# Sequential Mutation of a Nanobody against an Rrf2 Family Transcriptional Regulator

The target was an Rrf2 family transcriptional regulator, and the binder was a nanobody; residues are numbered sequentially along each chain.

Target: MMPLSHRSLLAVAAVVDIALHARPSPVAAKFLAARHDLPPRHLETMLQALVRAGILKGVRGPRGGYELARERRRITAGDIARAAMQETSDETTPLPQSRLIDEVVGPALRRATDAFLGELDSVTVEDLCRQSEQKSVFGEIAQRADFTI

Starting nanobody: QVQLQESGGGLVQAGGSLTLSCAVSGLTFIIPRMGWFRQAPGKEREFVAAILVGSGRTYYTDSVKGRFTISRDNAKNTVFLQMNSLKPEDTAVYYCAAAQFALTDDYDLWEEYAYWGQGTQVTVSS

A model of the two together, with the target as the first chain:
């Protein structure tokens, strides 16, 4: 089972990529997979989870793909991480009943989880898009983004 | 599945206080923002207060500022609304709500909340 931080990293990266490249057409999963050297099927599963979470929307057709379902200034890295964590949590075995877990360990880890996600909630998709452009991470994309606007 | 259950409503005299609680249960779900809304008979559902779970930042409608306090017990996954200096105009069914997204320009729009409790009646007598 992949670590949650790995899944969250890929999910955030995919959303930022789509935010930058979804013009003039939505980003097809195969192009996204090629840019990040990932098998398209693994990426499709993650993209569908992001659609279910309301972060992305799918567009059908030969020029179809994915685009943001919400303005990039209104999506946080925390929102994306929650969507990734929700998918994993649906597959986990229920915890045993324990007063130690319920009253001591669980609350402590919940506080840590809330703090981690709270920090990610200070970082928007817009912030990451701007940082990507400032650092020329997608050199060709900067010219492509000018073309598509 | 996330379930929200309000409690603590009732009848109180003007100038009195009540504390509403909202217990969050169901599958493990990480909620970024919680809110309280209210609806008086014949009126639209209106925003009362919201809290960002991670940062603790709070928001209030103007008519309750200084009188109501939203808080969360991170250890118990419970959200509270402390209502002080209650007025007859505060009479309503109060709903706990949970959002899917942390940020919104529209934290006061009920459409920005995905999950809702059944509501608890608060009645403030003159």

All structures and binding outcomes described here were computed, the outcomes from predicted interface scores, and none has been measured.

## Asp105Leu

The first mutant replaced Asp105, in the third binding loop (CDR3), with leucine. It was expected to be a far weaker binder, so the starting design remained the incumbent. There, Asp105 formed a salt bridge with the target's Arg73, which lies in a loop. No reliable placement was predicted for the mutant, so its new contacts cannot be read. The likely reason is charge: leucine has none to offer an arginine.

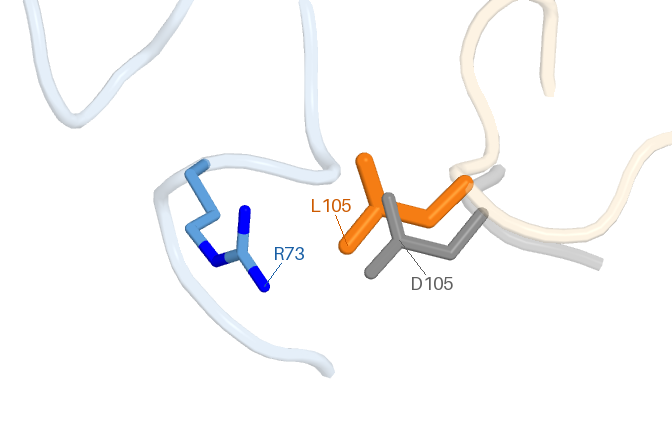
Close-up of Asp105Leu near target residue Arg73, with the old side chain in gray, the new one in orange and the target in blue. Throughout, dashed lines are the polar contacts of just the one model drawn; the text counts only contacts that most of the models share.

## Phe29Thr/Leu103Gly/Thr104Gln

This mutant combined one mutation in CDR1, Phe29Thr, with two in CDR3, Leu103Gly and Thr104Gln. Predicted binding was improved, and all three mutations were carried forward. Phe29 had packed against the target's helical Gln86, which Thr29 met only lightly. Leu103 had hydrogen-bonded through its backbone to target Arg70 and packed on Thr76; Gly103 held neither contact steadily. Residue 104 exchanged slight contact with Arg70 and Arg74 for slight contact with Asp121 and Ser122. Meanwhile, the binder's Asp106 gained salt bridges with Arg70 and Arg74. These new charge pairs may have outweighed the lost packing, but the three mutations came together and none can be credited alone.

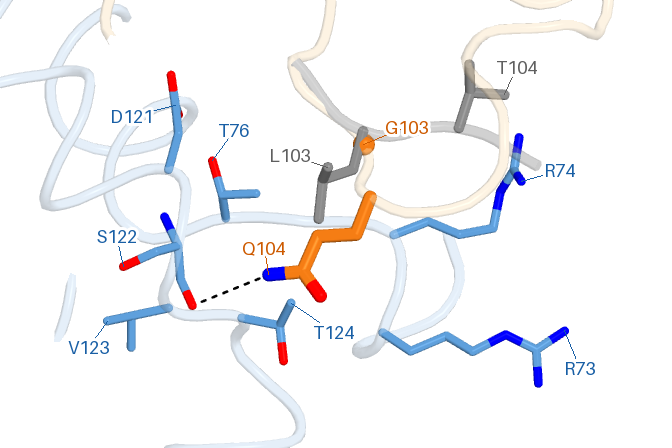
Close-up of Leu103Gly and Thr104Gln, with target residues Arg73, Arg74, Thr76, Asp121, Ser122, Val123 and Thr124.

## Val53Thr

Here Val53, in CDR2, became threonine. The mutant was predicted to be a stronger binder than the incumbent and took its place. Residue 53 itself changed little, lying lightly against the target's helical Asp114 before and after. The larger shift was nearby: framework residue Asn74 gained a hydrogen bond to Asp114 and packed on it, while the binder's Arg72 lost its salt bridge with the same aspartate and Ile30 lost its packing on Arg82. Threonine's polarity probably suits the neighborhood of a charged aspartate better than valine does.

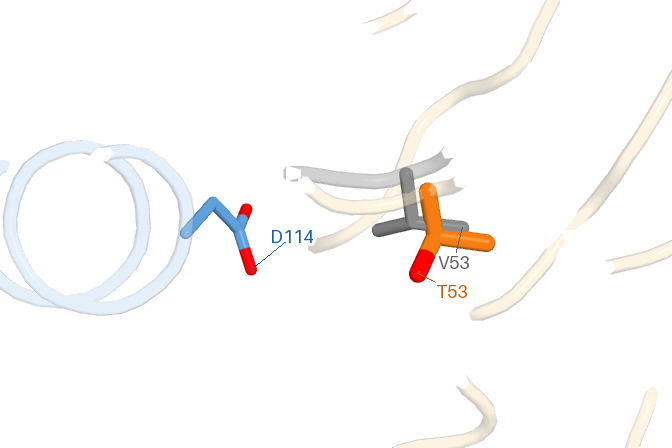
Close-up of Val53Thr beside target residue Asp114.

## Pro32Gln

Pro32, in CDR1, was exchanged for glutamine. This was predicted to destabilize the complex severely, and proline was kept. In the incumbent, Pro32 packed on Arg82, a residue in one of the target's helices. The mutant gave no dependable pose from which to read a replacement contact. Glutamine is polar and more flexible than proline, which may have cost the loop its shape, though this cannot be checked against contacts.

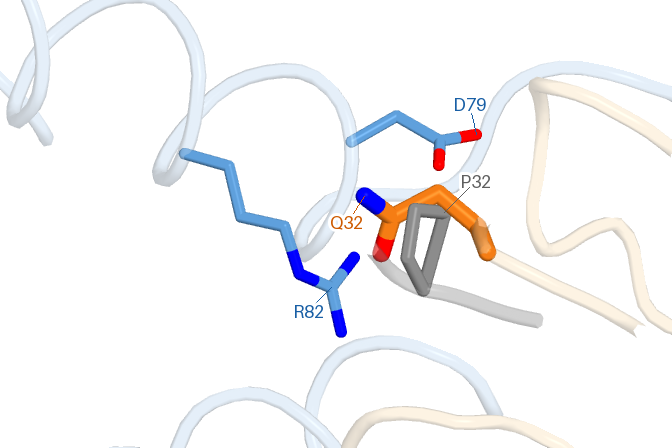
Close-up of Pro32Gln, with target residues Asp79 and Arg82.

## Gln104Thr/Glu112Asp

Two CDR3 mutations were made together: Gln104Thr, which restored the starting residue, and Glu112Asp, which shortened an acidic side chain. The pair was predicted to boost binding, and both mutations joined the incumbent. Gln104 had made no steady contact, and Thr104 only brushed the target's Arg74. Glu112 had bridged Arg70 and Arg74, whereas Asp112 kept only the salt bridge with Arg74. Asp106 also lost its salt bridges with both arginines. In return, Gly103 gained backbone hydrogen bonds to Arg70 and Asp79, and Asn74 packed on Arg110. A tally of salt bridges would not have foretold the improvement, and the separate effects of the two mutations remain unknown.

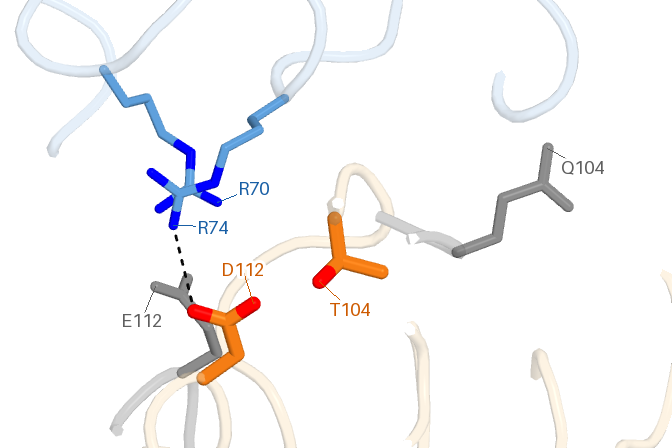
Close-up of Glu112Asp and Gln104Thr, with target residues Arg70 and Arg74.

## Ala102His

The next mutant carried histidine in place of Ala102, in CDR3. Predicted binding was much weaker, so alanine stayed. Ala102 gave a backbone hydrogen bond to the target's Asp79 and packed on Asp121, both helical residues. His102 preserved both contacts and added packing on Thr76. Elsewhere, however, Asn74 lost its contacts with Arg110 and Asp114, while the Arg72 salt bridge with Asp114 and the packing of Ile30 on Arg82 returned. The bulkier side chain may have shifted the binder slightly, at the expense of Asn74.

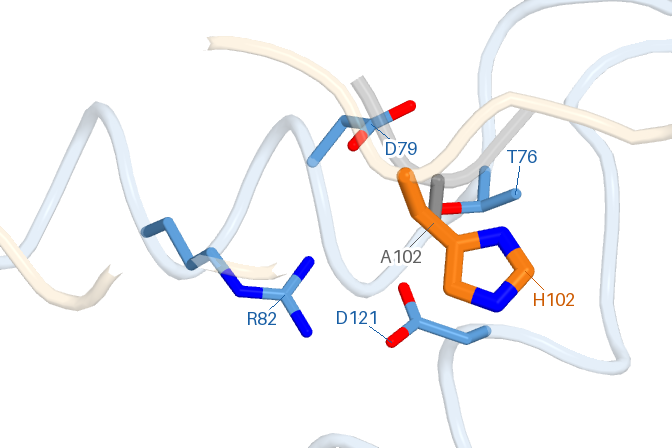
Close-up of Ala102His, with target residues Thr76, Asp79, Arg82 and Asp121.

## Gln100Met/Phe101Trp/Ala102Ser

Three neighbors in CDR3 were changed at once: Gln100Met, Phe101Trp and Ala102Ser. The mutant was expected to bind far less tightly, and none of the three was retained. The side chain of Gln100 had hydrogen-bonded to the backbone of the target's Ala53; Met100 made no steady contact. Trp101 still packed on Arg70 and Asp79 but lost Gly54. Ser102 kept the contacts of Ala102 and added side-chain hydrogen bonds to Thr76 and Asp79. Asp106 regained a salt bridge with Arg74, but Asp112 lost its own, and Gly103 lost its backbone bond to Arg70. Methionine's inability to replace the glutamine hydrogen bond is a plausible part of the loss, though the contributions cannot be separated.

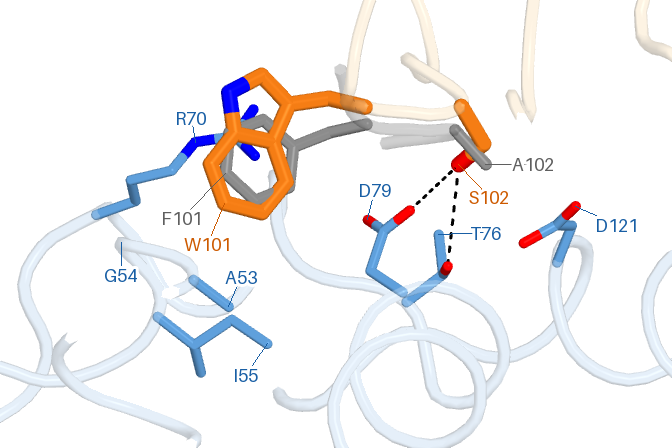
Close-up of Phe101Trp and Ala102Ser, with target residues Ala53, Gly54, Ile55, Arg70, Thr76, Asp79 and Asp121.

## Gln100Tyr/Phe101Leu

Another mutant altered two of these positions, with Gln100Tyr and Phe101Leu. Predicted binding was greatly reduced, and the incumbent held. Tyr100 merely grazed Ala53 where Gln100 had hydrogen-bonded to its backbone. Leu101 kept its packing on Arg70 and Asp79 but, like tryptophan before it, not on Gly54. Asp105 now sat near the target's Glu71, a like charge, and Asn74 no longer packed on Arg110. The smaller, non-aromatic leucine probably filled the site less well than phenylalanine, but the pair was tested only together.

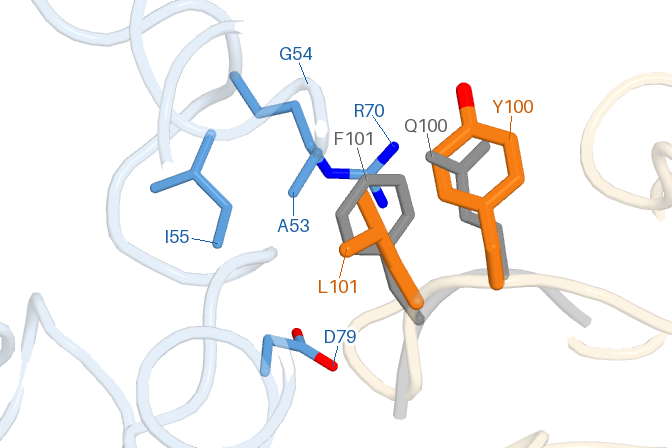
Close-up of Phe101Leu and Gln100Tyr, with target residues Ala53, Gly54, Ile55, Arg70 and Asp79.

## Ile30Tyr

In CDR1, Ile30 was replaced by tyrosine. The mutant was predicted to be a far weaker binder and was set aside. Ile30 packed on the target's helical Leu117; Tyr30 packed there and also on Arg82, Met85 and Thr113. More contact at the mutated position therefore did not mean stronger predicted binding. Asn74 lost its packing on Arg110 and Asp114, perhaps because the larger ring pushed the surrounding interface out of place.

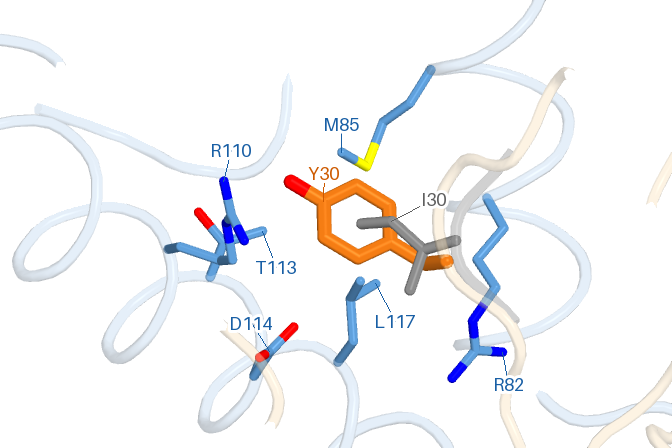
Close-up of Ile30Tyr, with target residues Arg82, Met85, Arg110, Thr113, Asp114 and Leu117.

## Ile30His/Pro32Lys/Asp105Glu

This mutant joined two CDR1 mutations, Ile30His and Pro32Lys, to one in CDR3, Asp105Glu. It was predicted to diminish binding severely, leaving the incumbent unchanged. The original residues packed on Leu117 (Ile30) and Arg82 (Pro32), and Asp105 paired with Arg73 while packing on Arg74. The mutant's pose was too uncertain to show what replaced them. Lysine near Arg82 would set two positive charges against each other, a likely handicap, but the three effects cannot be told apart.

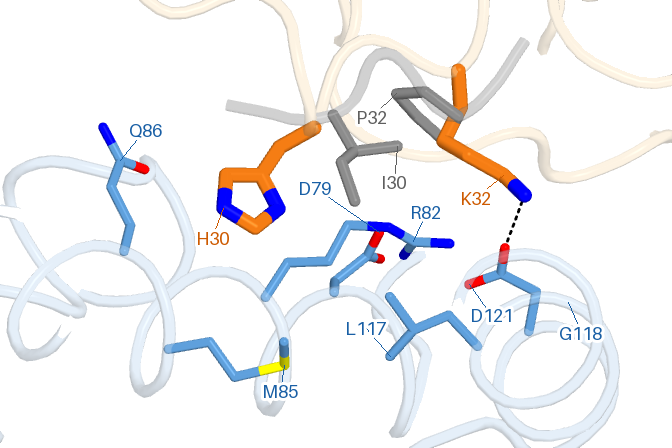
Close-up of Pro32Lys and Ile30His, with target residues Asp79, Arg82, Met85, Gln86, Leu117, Gly118 and Asp121.

## Thr29Arg/Ile30Leu/Gly103Leu

Here Thr29Arg and Ile30Leu in CDR1 accompanied Gly103Leu in CDR3. The complex was predicted to be strongly destabilized, and the incumbent stood. Arg29 kept its packing on Gln86 and added a side-chain hydrogen bond to the backbone of the target's Arg52. Leu30 moved from Leu117 to Arg82 and Met85. Leu103 kept the backbone bond to Arg70 and packed on Thr76, but lost the backbone bond to Asp79, and Asp112 lost its salt bridge with Arg74. The bulk added at position 103 may have disturbed the loop, although no single mutation can be blamed.

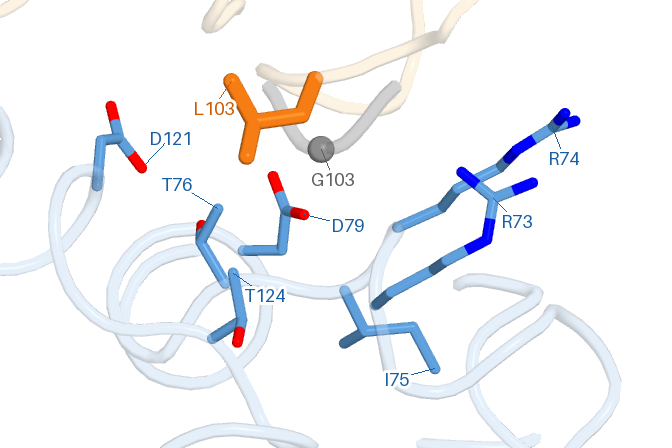
Close-up of Gly103Leu, with target residues Arg73, Arg74, Ile75, Thr76, Asp79, Asp121 and Thr124.

## Gly103Lys/Thr104Val/Asp112Arg

Three CDR3 mutations followed: Gly103Lys, Thr104Val and Asp112Arg. Predicted binding fell sharply, and all three were dropped. In the incumbent, Gly103 made backbone hydrogen bonds to Arg70 and Asp79, Thr104 lightly touched Arg74, and Asp112 formed a salt bridge with Arg74. No trustworthy pose emerged for the mutant. Reversing the charge at position 112 probably turned attraction to Arg74 into repulsion, but the other two mutations may have contributed.

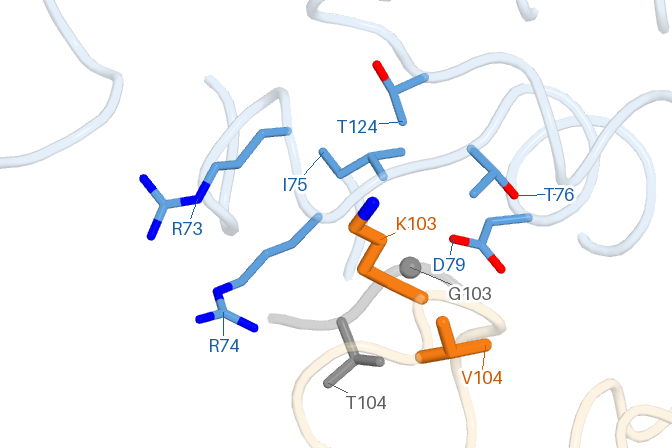
Close-up of Gly103Lys and Thr104Val, with target residues Arg73, Arg74, Ile75, Thr76, Asp79 and Thr124.

## Thr28Tyr/Ile30Arg/Gly54Leu

Two CDR1 mutations, Thr28Tyr and Ile30Arg, were paired with Gly54Leu in CDR2. The mutant was expected to be a weaker binder, and the incumbent was kept. Tyr28 touched Gln86 as lightly as Thr28 had. Arg30 gave up Leu117 for a salt bridge with Asp114, but lay close to the like-charged Arg110. Leu54 packed on Arg82, Asp114 and Leu117, where Gly54 had made only light contacts. Asn74 lost its hydrogen bonds to Arg110 and Asp114. Repulsion between Arg30 and Arg110 may have offset the new contacts, though the combination hides each mutation's share.

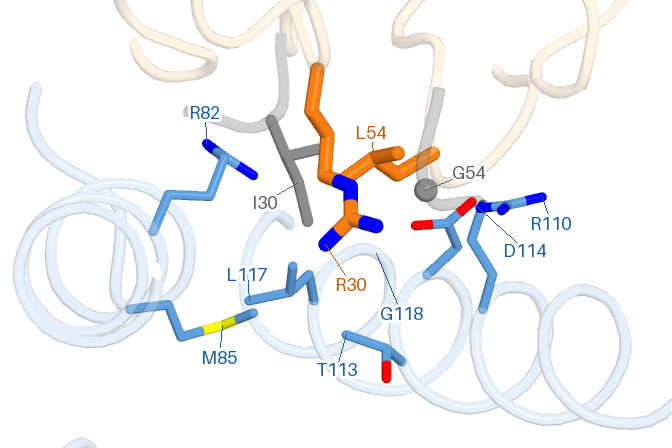
Close-up of Ile30Arg and Gly54Leu, with target residues Arg82, Met85, Arg110, Thr113, Asp114, Leu117 and Gly118.

## Ala102Tyr

Ala102 was tested again, this time as tyrosine. Predicted binding was drastically reduced, so alanine remained. Its backbone bond to Asp79 and packing on Asp121 could not be compared with new contacts, because the mutant's placement was unreliable. As with histidine, a much larger side chain was probably hard to accommodate here.

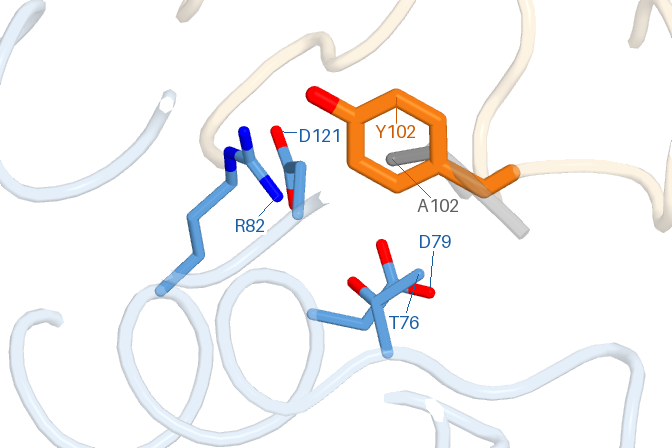
Close-up of Ala102Tyr, laid onto the earlier design's pose, with target residues Thr76, Asp79, Arg82 and Asp121.

## Gly103Lys

Gly103Lys was then examined alone. The mutant was predicted to be a weaker binder, and glycine was kept. Lys103 retained the backbone hydrogen bond to Arg70 and packed on Thr76 and Thr124, but the backbone bond to Asp79 disappeared. Thr29 gained a side-chain hydrogen bond to the backbone of Arg82. Lysine's positive charge is an unpromising addition beside the target's arginine-rich loop, which may explain the loss.

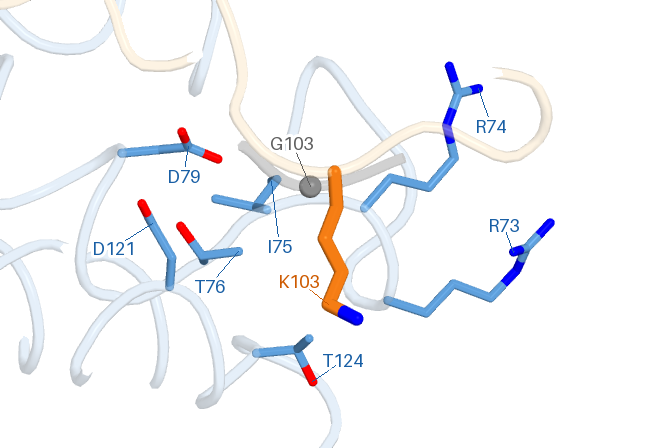
Close-up of Gly103Lys, with target residues Arg73, Arg74, Ile75, Thr76, Asp79, Asp121 and Thr124.

## Thr29Asn

The last mutant changed Thr29, in CDR1, to asparagine. Predicted binding was reduced, and threonine stayed. Asn29 still packed on Gln86 and even gained a hydrogen bond to it. Yet Asn74 lost its contacts with Arg110 and Asp114, while Arg72 again bridged Asp114 and Ile30 again packed on Arg82. The local gain does not explain the result; the loss around Asn74 may.

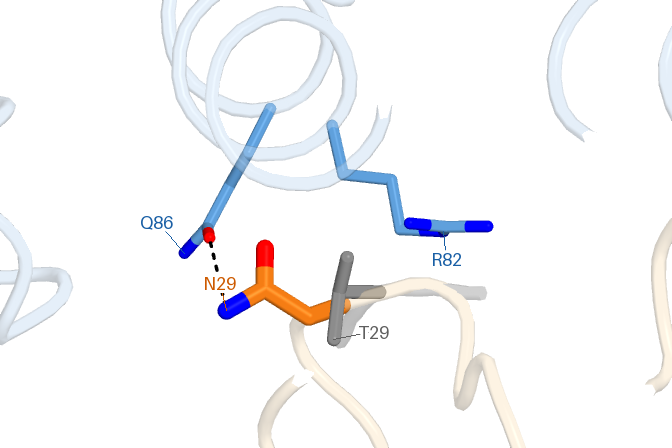
Close-up of Thr29Asn, with target residues Arg82 and Gln86.

## The Final Design

The best design overall was the incumbent that emerged from Gln104Thr/Glu112Asp. Relative to the start it carried Phe29Thr, Val53Thr, Leu103Gly and Glu112Asp, with Thr104 restored, and it was predicted to be a far stronger binder.

Final nanobody: QVQLQESGGGLVQAGGSLTLSCAVSGLTTIIPRMGWFRQAPGKEREFVAAILTGSGRTYYTDSVKGRFTISRDNAKNTVFLQMNSLKPEDTAVYYCAAAQFAGTDDYDLWEDYAYWGQGTQVTVSS

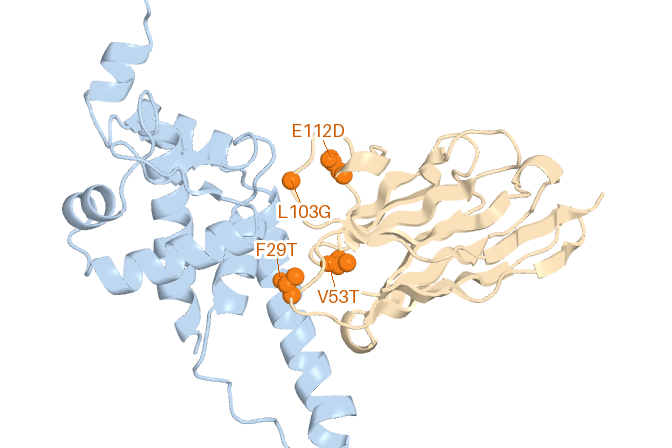
The whole final complex, with the target in pale blue, the binder in pale orange and the side chains that differ from the start as orange spheres.

## What This Target Wants from a Binder

The predictions favor acidic CDR3 side chains facing the target's loop of arginines. Asp105 pairs with Arg73, and replacing it with leucine alone was severely damaging. Asp112 pairs with Arg74; arginine there fared badly, though only in combination.

Small residues are favored at the center of CDR3. Ala102 tolerated neither histidine nor tyrosine in the predictions. Gly103 bonds through its backbone to Arg70 and Asp79, and the Asp79 bond was missing with either leucine or lysine; only lysine was tested alone. Beside them, Gln100 and Phe101 appear to suit Ala53 and the Gly54, Arg70 and Asp79 surface, but their replacements were always tested together.

In CDR1, the predictions favor compact, nonpolar Ile30 against Leu117 and Pro32 against Arg82, with tyrosine and glutamine, respectively, clearly disfavored. Thr29 is preferred to asparagine. In CDR2, Thr53 is preferred to valine.

Asn74, never mutated itself, hydrogen-bonds to Arg110 and Asp114. Several weaker mutants lost some of its contacts, so preserving them seems wise. What to avoid, then, is bulk at positions 102 and 103, lost or reversed charge facing the arginines, and new contacts bought by disturbing Asn74.